Biochemist: The target is an ABC transporter ATP-binding protein from Atopobiaceae.

Target sequence: MISVSAHGLCKSYKIGVRRNRRTVPVLRDIDMEIGQGEFVSIIGPSGSGKSTLLYCLSGLTKADSGDIKIAGNNLASLNKEALSRLRRRHVGFIFQSFCLIPSLNIFDNVSIQAQLSGIHPTHQYVEETLKHVGLSGRGSERVASLSGGEQQRVAIARALVADPDIIFADEPTGSLDAKSGSTILGLLSEYCSATSRTLLLVTHDLTAAALSDRAILIKDGRINAEKTHPTAKALFELMGEY

Starting binder: MKEELKKEYKKDKKRYTELEKELAKFLENPDDDGDDSDEYSIVYSEWLQLKVQMEFIKELIEELQ

Predicted complex (target, then binder):
Amino acid sequence: MISVSAHGLCKSYKIGVRRNRRTVPVLRDIDMEIGQGEFVSIIGPSGSGKSTLLYCLSGLTKADSGDIKIAGNNLASLNKEALSRLRRRHVGFIFQSFCLIPSLNIFDNVSIQAQLSGIHPTHQYVEETLKHVGLSGRGSERVASLSGGEQQRVAIARALVADPDIIFADEPTGSLDAKSGSTILGLLSEYCSATSRTLLLVTHDLTAAALSDRAILIKDGRINAEKTHPTAKALFELMGEY
Amino acid sequence: MKEELKKEYKKDKKRYTELEKELAKFLENPDDDGDDSDEYSIVYSEWLQLKVQMEFIKELIEELQ
């Protein structure tokens, strides 16, 4: 079963004003598929299109052209409300910058998106999710006082609480020190493996990418290569070739 | 809660606009290394992250209506 697919995916951004506006091509004819329960990583140099690809595949950003399917649903056939509903049902997203609401406590940050979406997790289920990410009993704390690693644990719990089929993570350890980052990757990898969930990880950290079942190299908006069951050494050598 | 989300959105929008102006300056000289520099890549990455964060917050605001 295919969890996420793209065929002929192209994306550009327009940057600048008036007569100096430039079209900056980012994704150039991407074809890829991700199997149900598969952990896939996307690697590549800065500016290669990694994050834009993730945003297009997750439905957070509209592609210029191409066919994208999430859980068998073609994104192009959905209006804004239907796309939002698809994401709420199937997609968990983990941002590098956490995207937490500073005025809300941990419990509310974790549960608000699901509650507003009509997915009403029980208090017990939210607490179990917090326990899973190492924040047991801390639901009443303010997120503004948390370390970066703790904030990312909240963001992970938020992504998980709606029980998504597919998790997209955009550089989830990019703002963290090495120890905190390793712990966060362990939580994500263990959760997705234990629950047979699909995980797509964008990272520049080749040790992180080596945890995946498959790594895809993107350069200049194109898929250049992939490695099955990668090691950090193999990925480092691959990056040197491209 | 809604007003707090609107304040976060406005903060992100201000920073997003600043970064877009910086990117435009880098792109004015396409034949040098400006658009491939480490500084360009850092600005582009933050700009893109803010773009997506703003859409996330906007959807939460719309759901509160």

Structural biologist: Every structure and binding outcome here is computed, not measured.

Biochemist: The first variant swaps binder Tyr44 to Phe, on helix 2. The tyrosine only grazes the target's Tyr13, Val26 and Thr52. True or false: the variant would bind better.

Structural biologist: True, it is predicted to, and it becomes the template, our running best. Phe44 settles against the target's Tyr13 and Ile15. Losing the hydroxyl probably suits this hydrophobic patch.

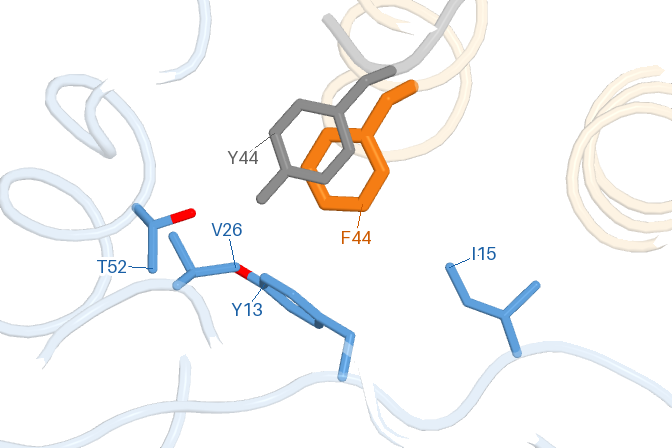
Tyr44 to Phe beside target Tyr13, Ile15, Val26 and Thr52, with the old side chain gray, the new one orange and target residues blue. The close-ups each come from a single predicted structure, whose polar contacts are dashed; some don't hold up in repeat predictions, and the text doesn't count them.

Biochemist: Now Leu5 to Ile, Glu59 to Tyr and Leu60 to Val. The originals respectively touch target Ile101, form a salt bridge with Arg87, and contact Gln113 and Leu116. What effect is expected?

Structural biologist: Much weaker predicted binding, so the template stays. Ile5 keeps its contact, but Tyr59 lies against target Arg88 without the salt bridge, and Val60 reaches only Leu116. Lost charge pairing and thinner packing could both contribute.

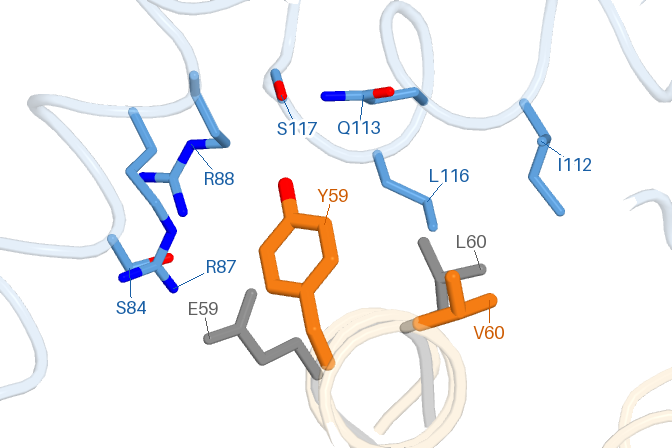
Leu60 to Val and Glu59 to Tyr, with target Arg87, Arg88, Gln113 and Leu116.

Biochemist: Glu4 rests against target Ser103, while Ser45 has no lasting partner. With Glu4 to Lys and Ser45 to Tyr, would binding stay the same?

Structural biologist: No, it is predicted to decrease, so neither is kept. Lys4 still meets Ser103. Tyr45 hydrogen-bonds to target Gln96 and Asp170, but binder Gln49 loses its bond to Gln96. The ring may displace a useful interaction, though the charge reversal could also matter.

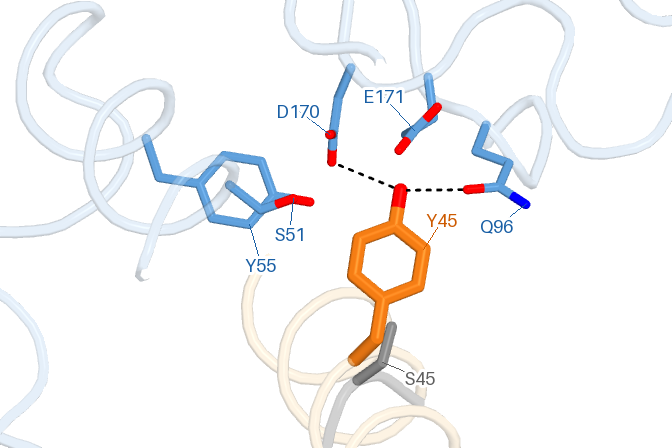
Ser45 to Tyr, with target Ser51, Gln96 and Asp170.

Biochemist: Asp32, in a binder loop, makes no steady contact. True or false: Asp32 to Tyr would outperform the template.

Structural biologist: False, the predictions roughly tie, and Asp32 stays. Tyrosine finds no partner either, apparently being too far from the target.

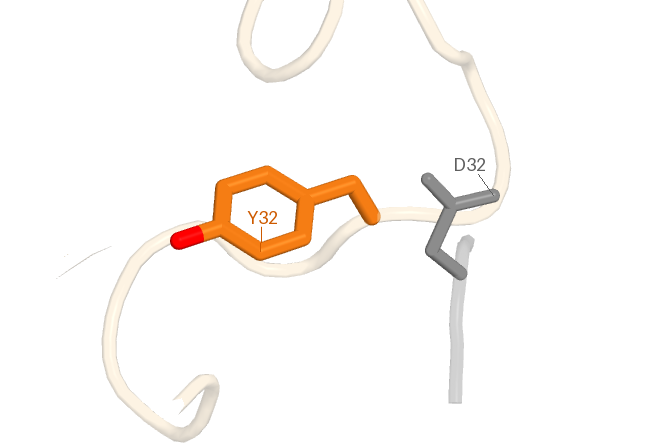
Asp32 to Tyr, with the old binder laid onto the new pose and no target residue close enough to draw.

Biochemist: What should we expect from Glu4 to Asp, Leu27 to Trp and Leu64 to Phe? Glu4 touches target Ser103, Leu27 meets Ile15, Arg22 and Val24, and Leu64 meets Leu116.

Structural biologist: Little change in predicted binding, so none is adopted. Asp4 hydrogen-bonds to Ser103, while both rings keep the leucines' partners. The extra bulk seems to find nothing new to cover.

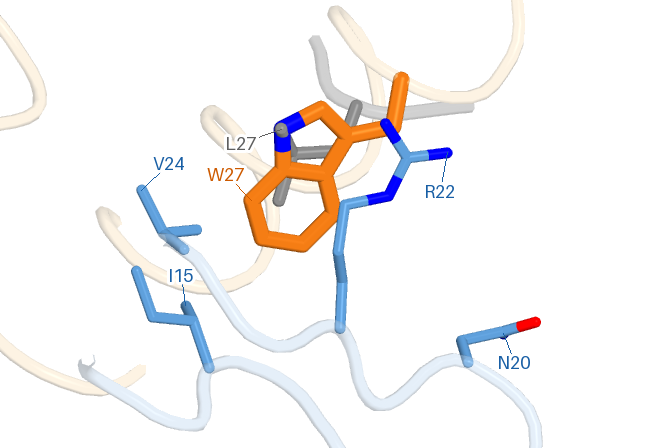
Leu27 to Trp, with target Ile15, Arg22 and Val24.

Biochemist: If Glu4 to Thr were the only difference, at that same contact with target Ser103, would binding hold steady?

Structural biologist: Yes, approximately, in the prediction, and the template stands. Thr4 only brushes target Ile101 and Ser103, suggesting that the glutamate contributes little.

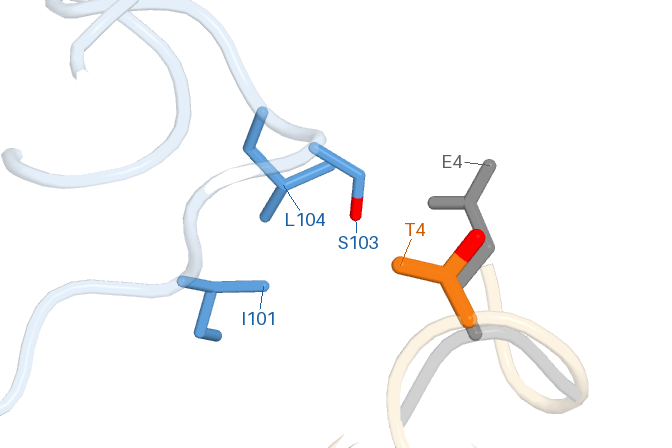
Glu4 to Thr, with target Ile101, Ser103 and Leu104.

Biochemist: Next come Leu27 to Phe and Val52 to Ala. Leu27 lies against target Ile15, Arg22 and Val24, and Val52 against target Tyr55, Leu60 and Phe95. True or false: this beats the template.

Structural biologist: False, they come out about level in the prediction, and neither swap is kept. Phe27 loses Val24, and Ala52 retains only Tyr55. Meanwhile, binder Glu55 gains a salt bridge with target Arg87, so gains and losses may cancel.

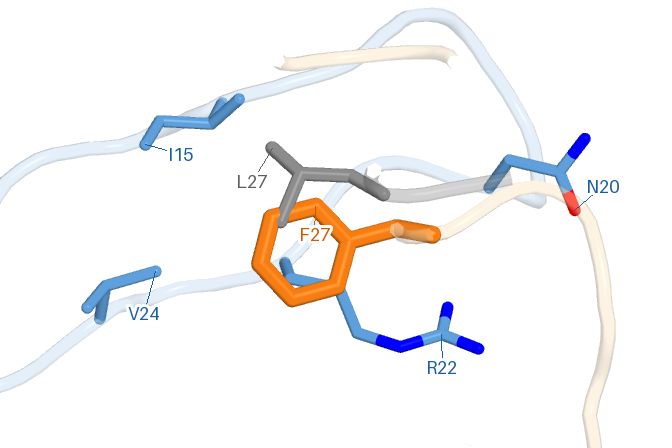
Leu27 to Phe, with target Ile15, Arg22 and Val24.

Biochemist: Phe44 sits against target Tyr13 and Ile15. What is the expected effect of Phe44 to Asp?

Structural biologist: A large drop in predicted binding, so Phe44 stays. Aspartate makes no stable contact, and binder Glu20 loses its hydrogen bond to the backbone of target Gly16. A short, charged side chain presumably cannot replace a ring on this greasy surface.

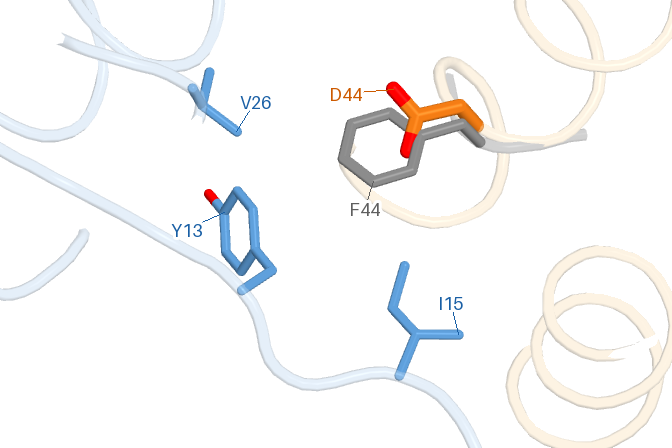
Phe44 to Asp, with target Tyr13, Ile15 and Val26.

Biochemist: Glu59 forms a salt bridge with target Arg87. Would Glu59 to Asp leave binding unchanged?

Structural biologist: Yes, it is computed to be about the same, and the template keeps Glu59. The shorter acid still reaches Arg87, which probably explains the tie.

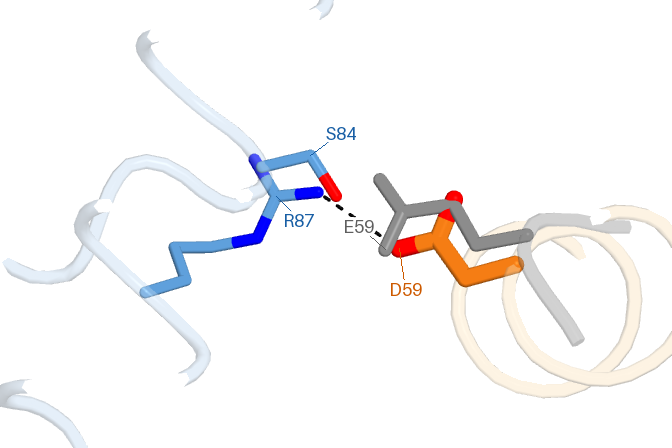
Glu59 to Asp, with target Ser84 and Arg87.

Biochemist: Leu23, on helix 1, contacts target Ile15. True or false: Leu23 to Ile would improve on the template.

Structural biologist: False, a near tie is predicted, so Leu23 remains. Isoleucine also meets Ile15, and although contacts shift elsewhere, either hydrophobic shape seems adequate.

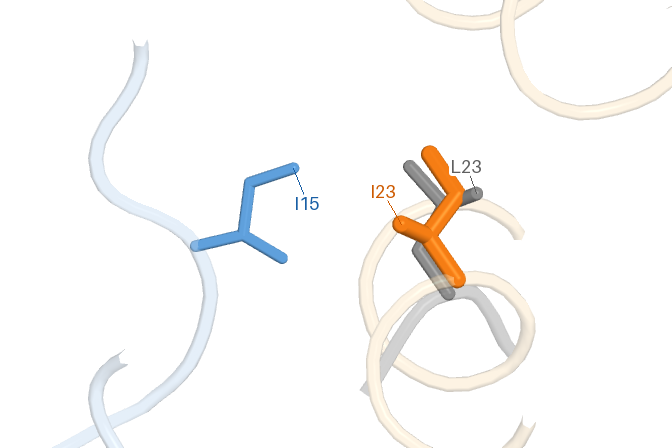
Leu23 to Ile, with target Ile15.

Biochemist: Take Ile57 to Leu with Glu63 to Ala. Ile57 has no consistent partner, while Glu63 forms a salt bridge with target Arg88 and touches Leu116. What is the forecast?

Structural biologist: Stronger predicted binding, and both swaps enter the template. Leu57 still lacks a steady contact, and Ala63 keeps Leu116 but gives up the salt bridge. Binder Phe44 picks up target Val26. The contacts don't really explain the gain, though alanine and leucine both favor helices and might steady helix 2.

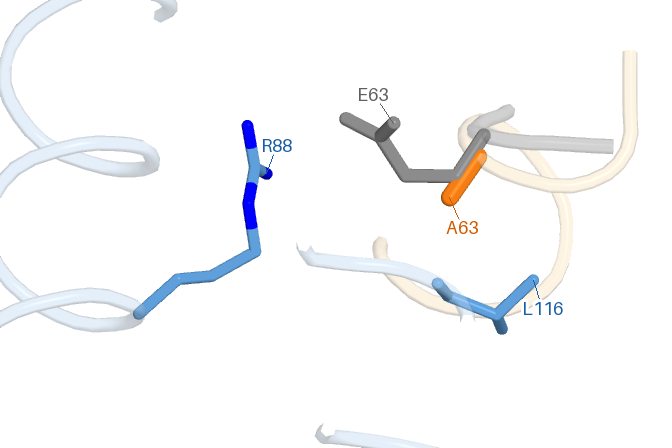
Glu63 to Ala, with target Arg88 and Leu116.

Biochemist: On this template, Glu59 still pairs with target Arg87. If Glu59 to Asp were the only difference, would binding remain the same?

Structural biologist: No, it is predicted to increase, and Asp59 is carried forward. It keeps the salt bridge, hydrogen-bonds to target Ser84 and adds a backbone hydrogen bond with Arg88. The same swap tied earlier, so the changes at 57 and 63 may let the shorter acid sit closer.

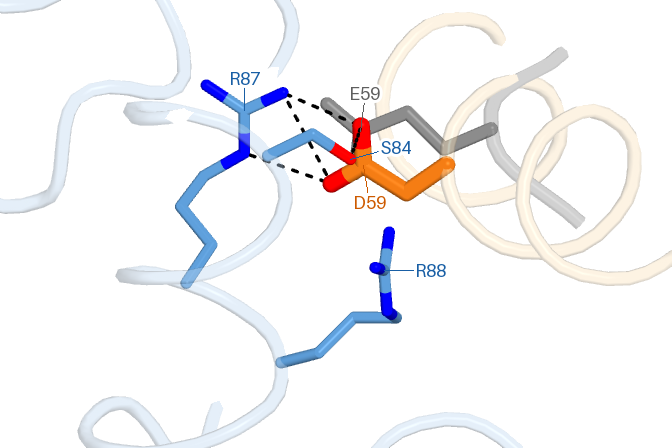
Glu59 to Asp, with target Ser84, Arg87 and Arg88.

Biochemist: Binder Phe56 contacts target Phe95, Cys99 and Arg158, and binder Leu60 contacts Ile112, Gln113 and Leu116. True or false: Phe56 to Leu with Leu60 to Ala would outperform the template.

Structural biologist: False, it is predicted to underperform, and both originals stay. Leu56 shifts to the target's Leu60, Phe93 and Phe95, while Ala60 hardly reaches Leu116. The smaller side chains probably leave this surface underfilled, though their effects can't be separated.

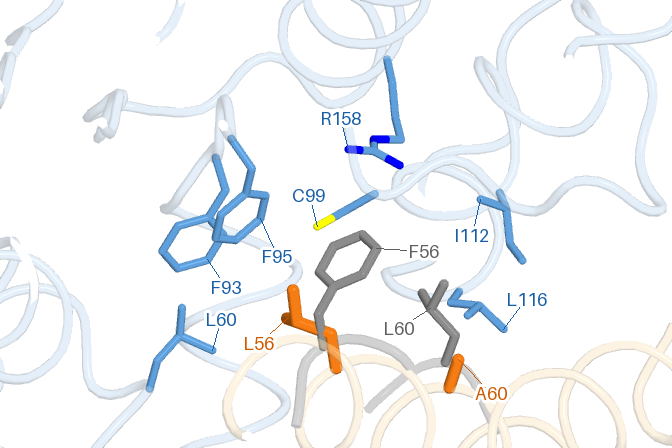
Phe56 to Leu and Leu60 to Ala, with target Leu60, Phe93, Phe95, Cys99, Ile112, Leu116 and Arg158.

Biochemist: Glu62 has no persistent target contact in this template. What effect would Glu62 to Arg have?

Structural biologist: Essentially none is expected, and Glu62 stays. Arg62 comes near the like-charged target Arg87, but perhaps solvent screens the repulsion.

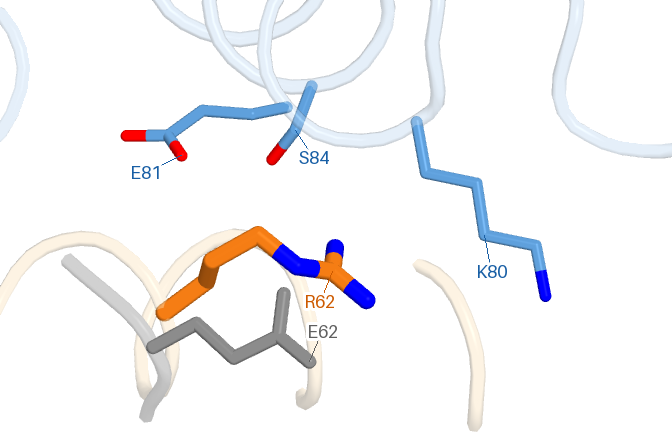
Glu62 to Arg, with target Lys80, Glu81 and Ser84.

Biochemist: Binder Leu60 lies against target Ile112, Gln113 and Leu116. Would binding stay the same with Leu60 to Phe?

Structural biologist: Yes, about the same by prediction, so leucine is retained. The ring covers the same residues. Since the variants with valine or alanine here fared worse, leucine may be just large enough, although both carried other swaps.

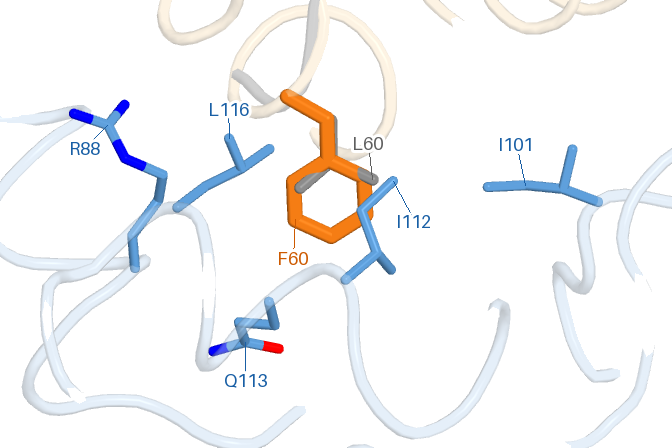
Leu60 to Phe, with target Ile112, Gln113 and Leu116.

Biochemist: Consider Ser41 to Lys, Leu48 to Thr and Val52 to Ala. Ser41 has no regular partner, Leu48 touches target Tyr13 and Tyr55, and Val52 touches target Tyr55, Leu60 and Phe95. True or false: this variant would bind better.

Structural biologist: True, it is predicted to, and it becomes the template. Lys41 skims target Ser46 and Gly47, Thr48 keeps Tyr13, and Ala52 keeps the target's Tyr55 and Leu60. Binder Phe44 now reaches target Val26, and Leu57 reaches Cys99. Smaller side chains may let helix 2 seat better, but no single swap can be credited, and Ala52 also appeared in a variant that tied.

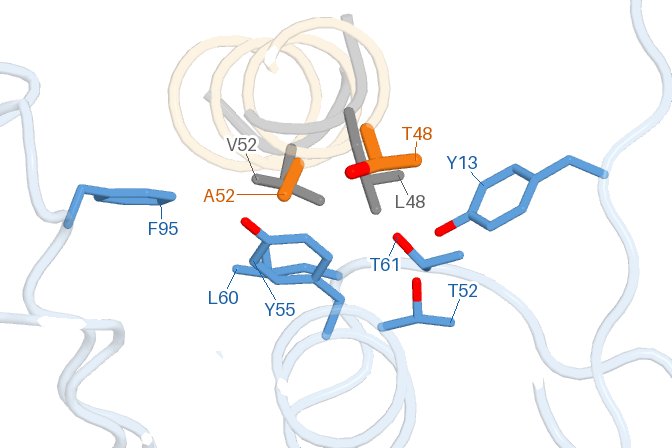
Val52 to Ala and Leu48 to Thr, with target Tyr13, Tyr55, Leu60 and Phe95.

Biochemist: Which design is best overall?

Structural biologist: That last variant, with a confidently modelled interface and far better predicted binding than the start. It carries Lys41, Phe44, Thr48, Ala52, Leu57, Asp59 and Ala63.

Final binder: MKEELKKEYKKDKKRYTELEKELAKFLENPDDDGDDSDEYKIVFSEWTQLKAQMEFLKDLIEALQ

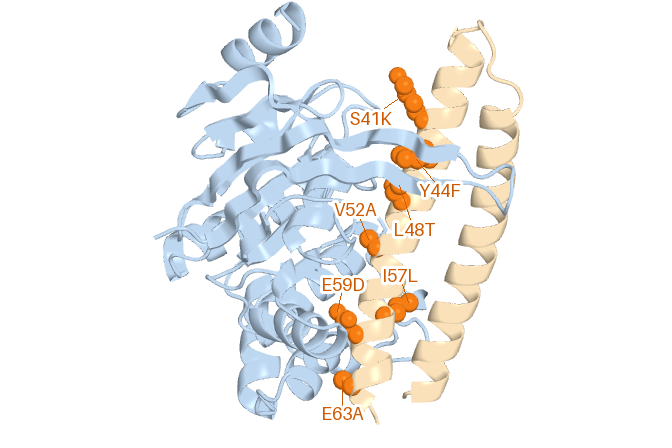
The final complex, with the target pale blue, the binder pale orange and side chains that differ from the start as orange spheres.

Biochemist: What does this target want from a binder?

Structural biologist: The predictions favor hydrophobic cover for the target's Tyr13 and Ile15, with phenylalanine at binder position 44, supported by Trp47, Leu23 and Leu27. Further along helix 2, they favor keeping Phe56 against target Phe95 and Cys99, and leucine or phenylalanine at 60 against Ile112, Gln113 and Leu116. Position 59 suits an acid facing target Arg87, preferably aspartate once Leu57 and Ala63 are present. Small residues at 48 and 52 do well as a group with Lys41.

The clearest thing to avoid is aspartate at 44. Shrinking 56 and 60, removing the acid at 59 and putting tyrosine at 45 also look unfavorable, though each appears only alongside other swaps. Extra bulk at 27, 32 or 64 brings no predicted benefit.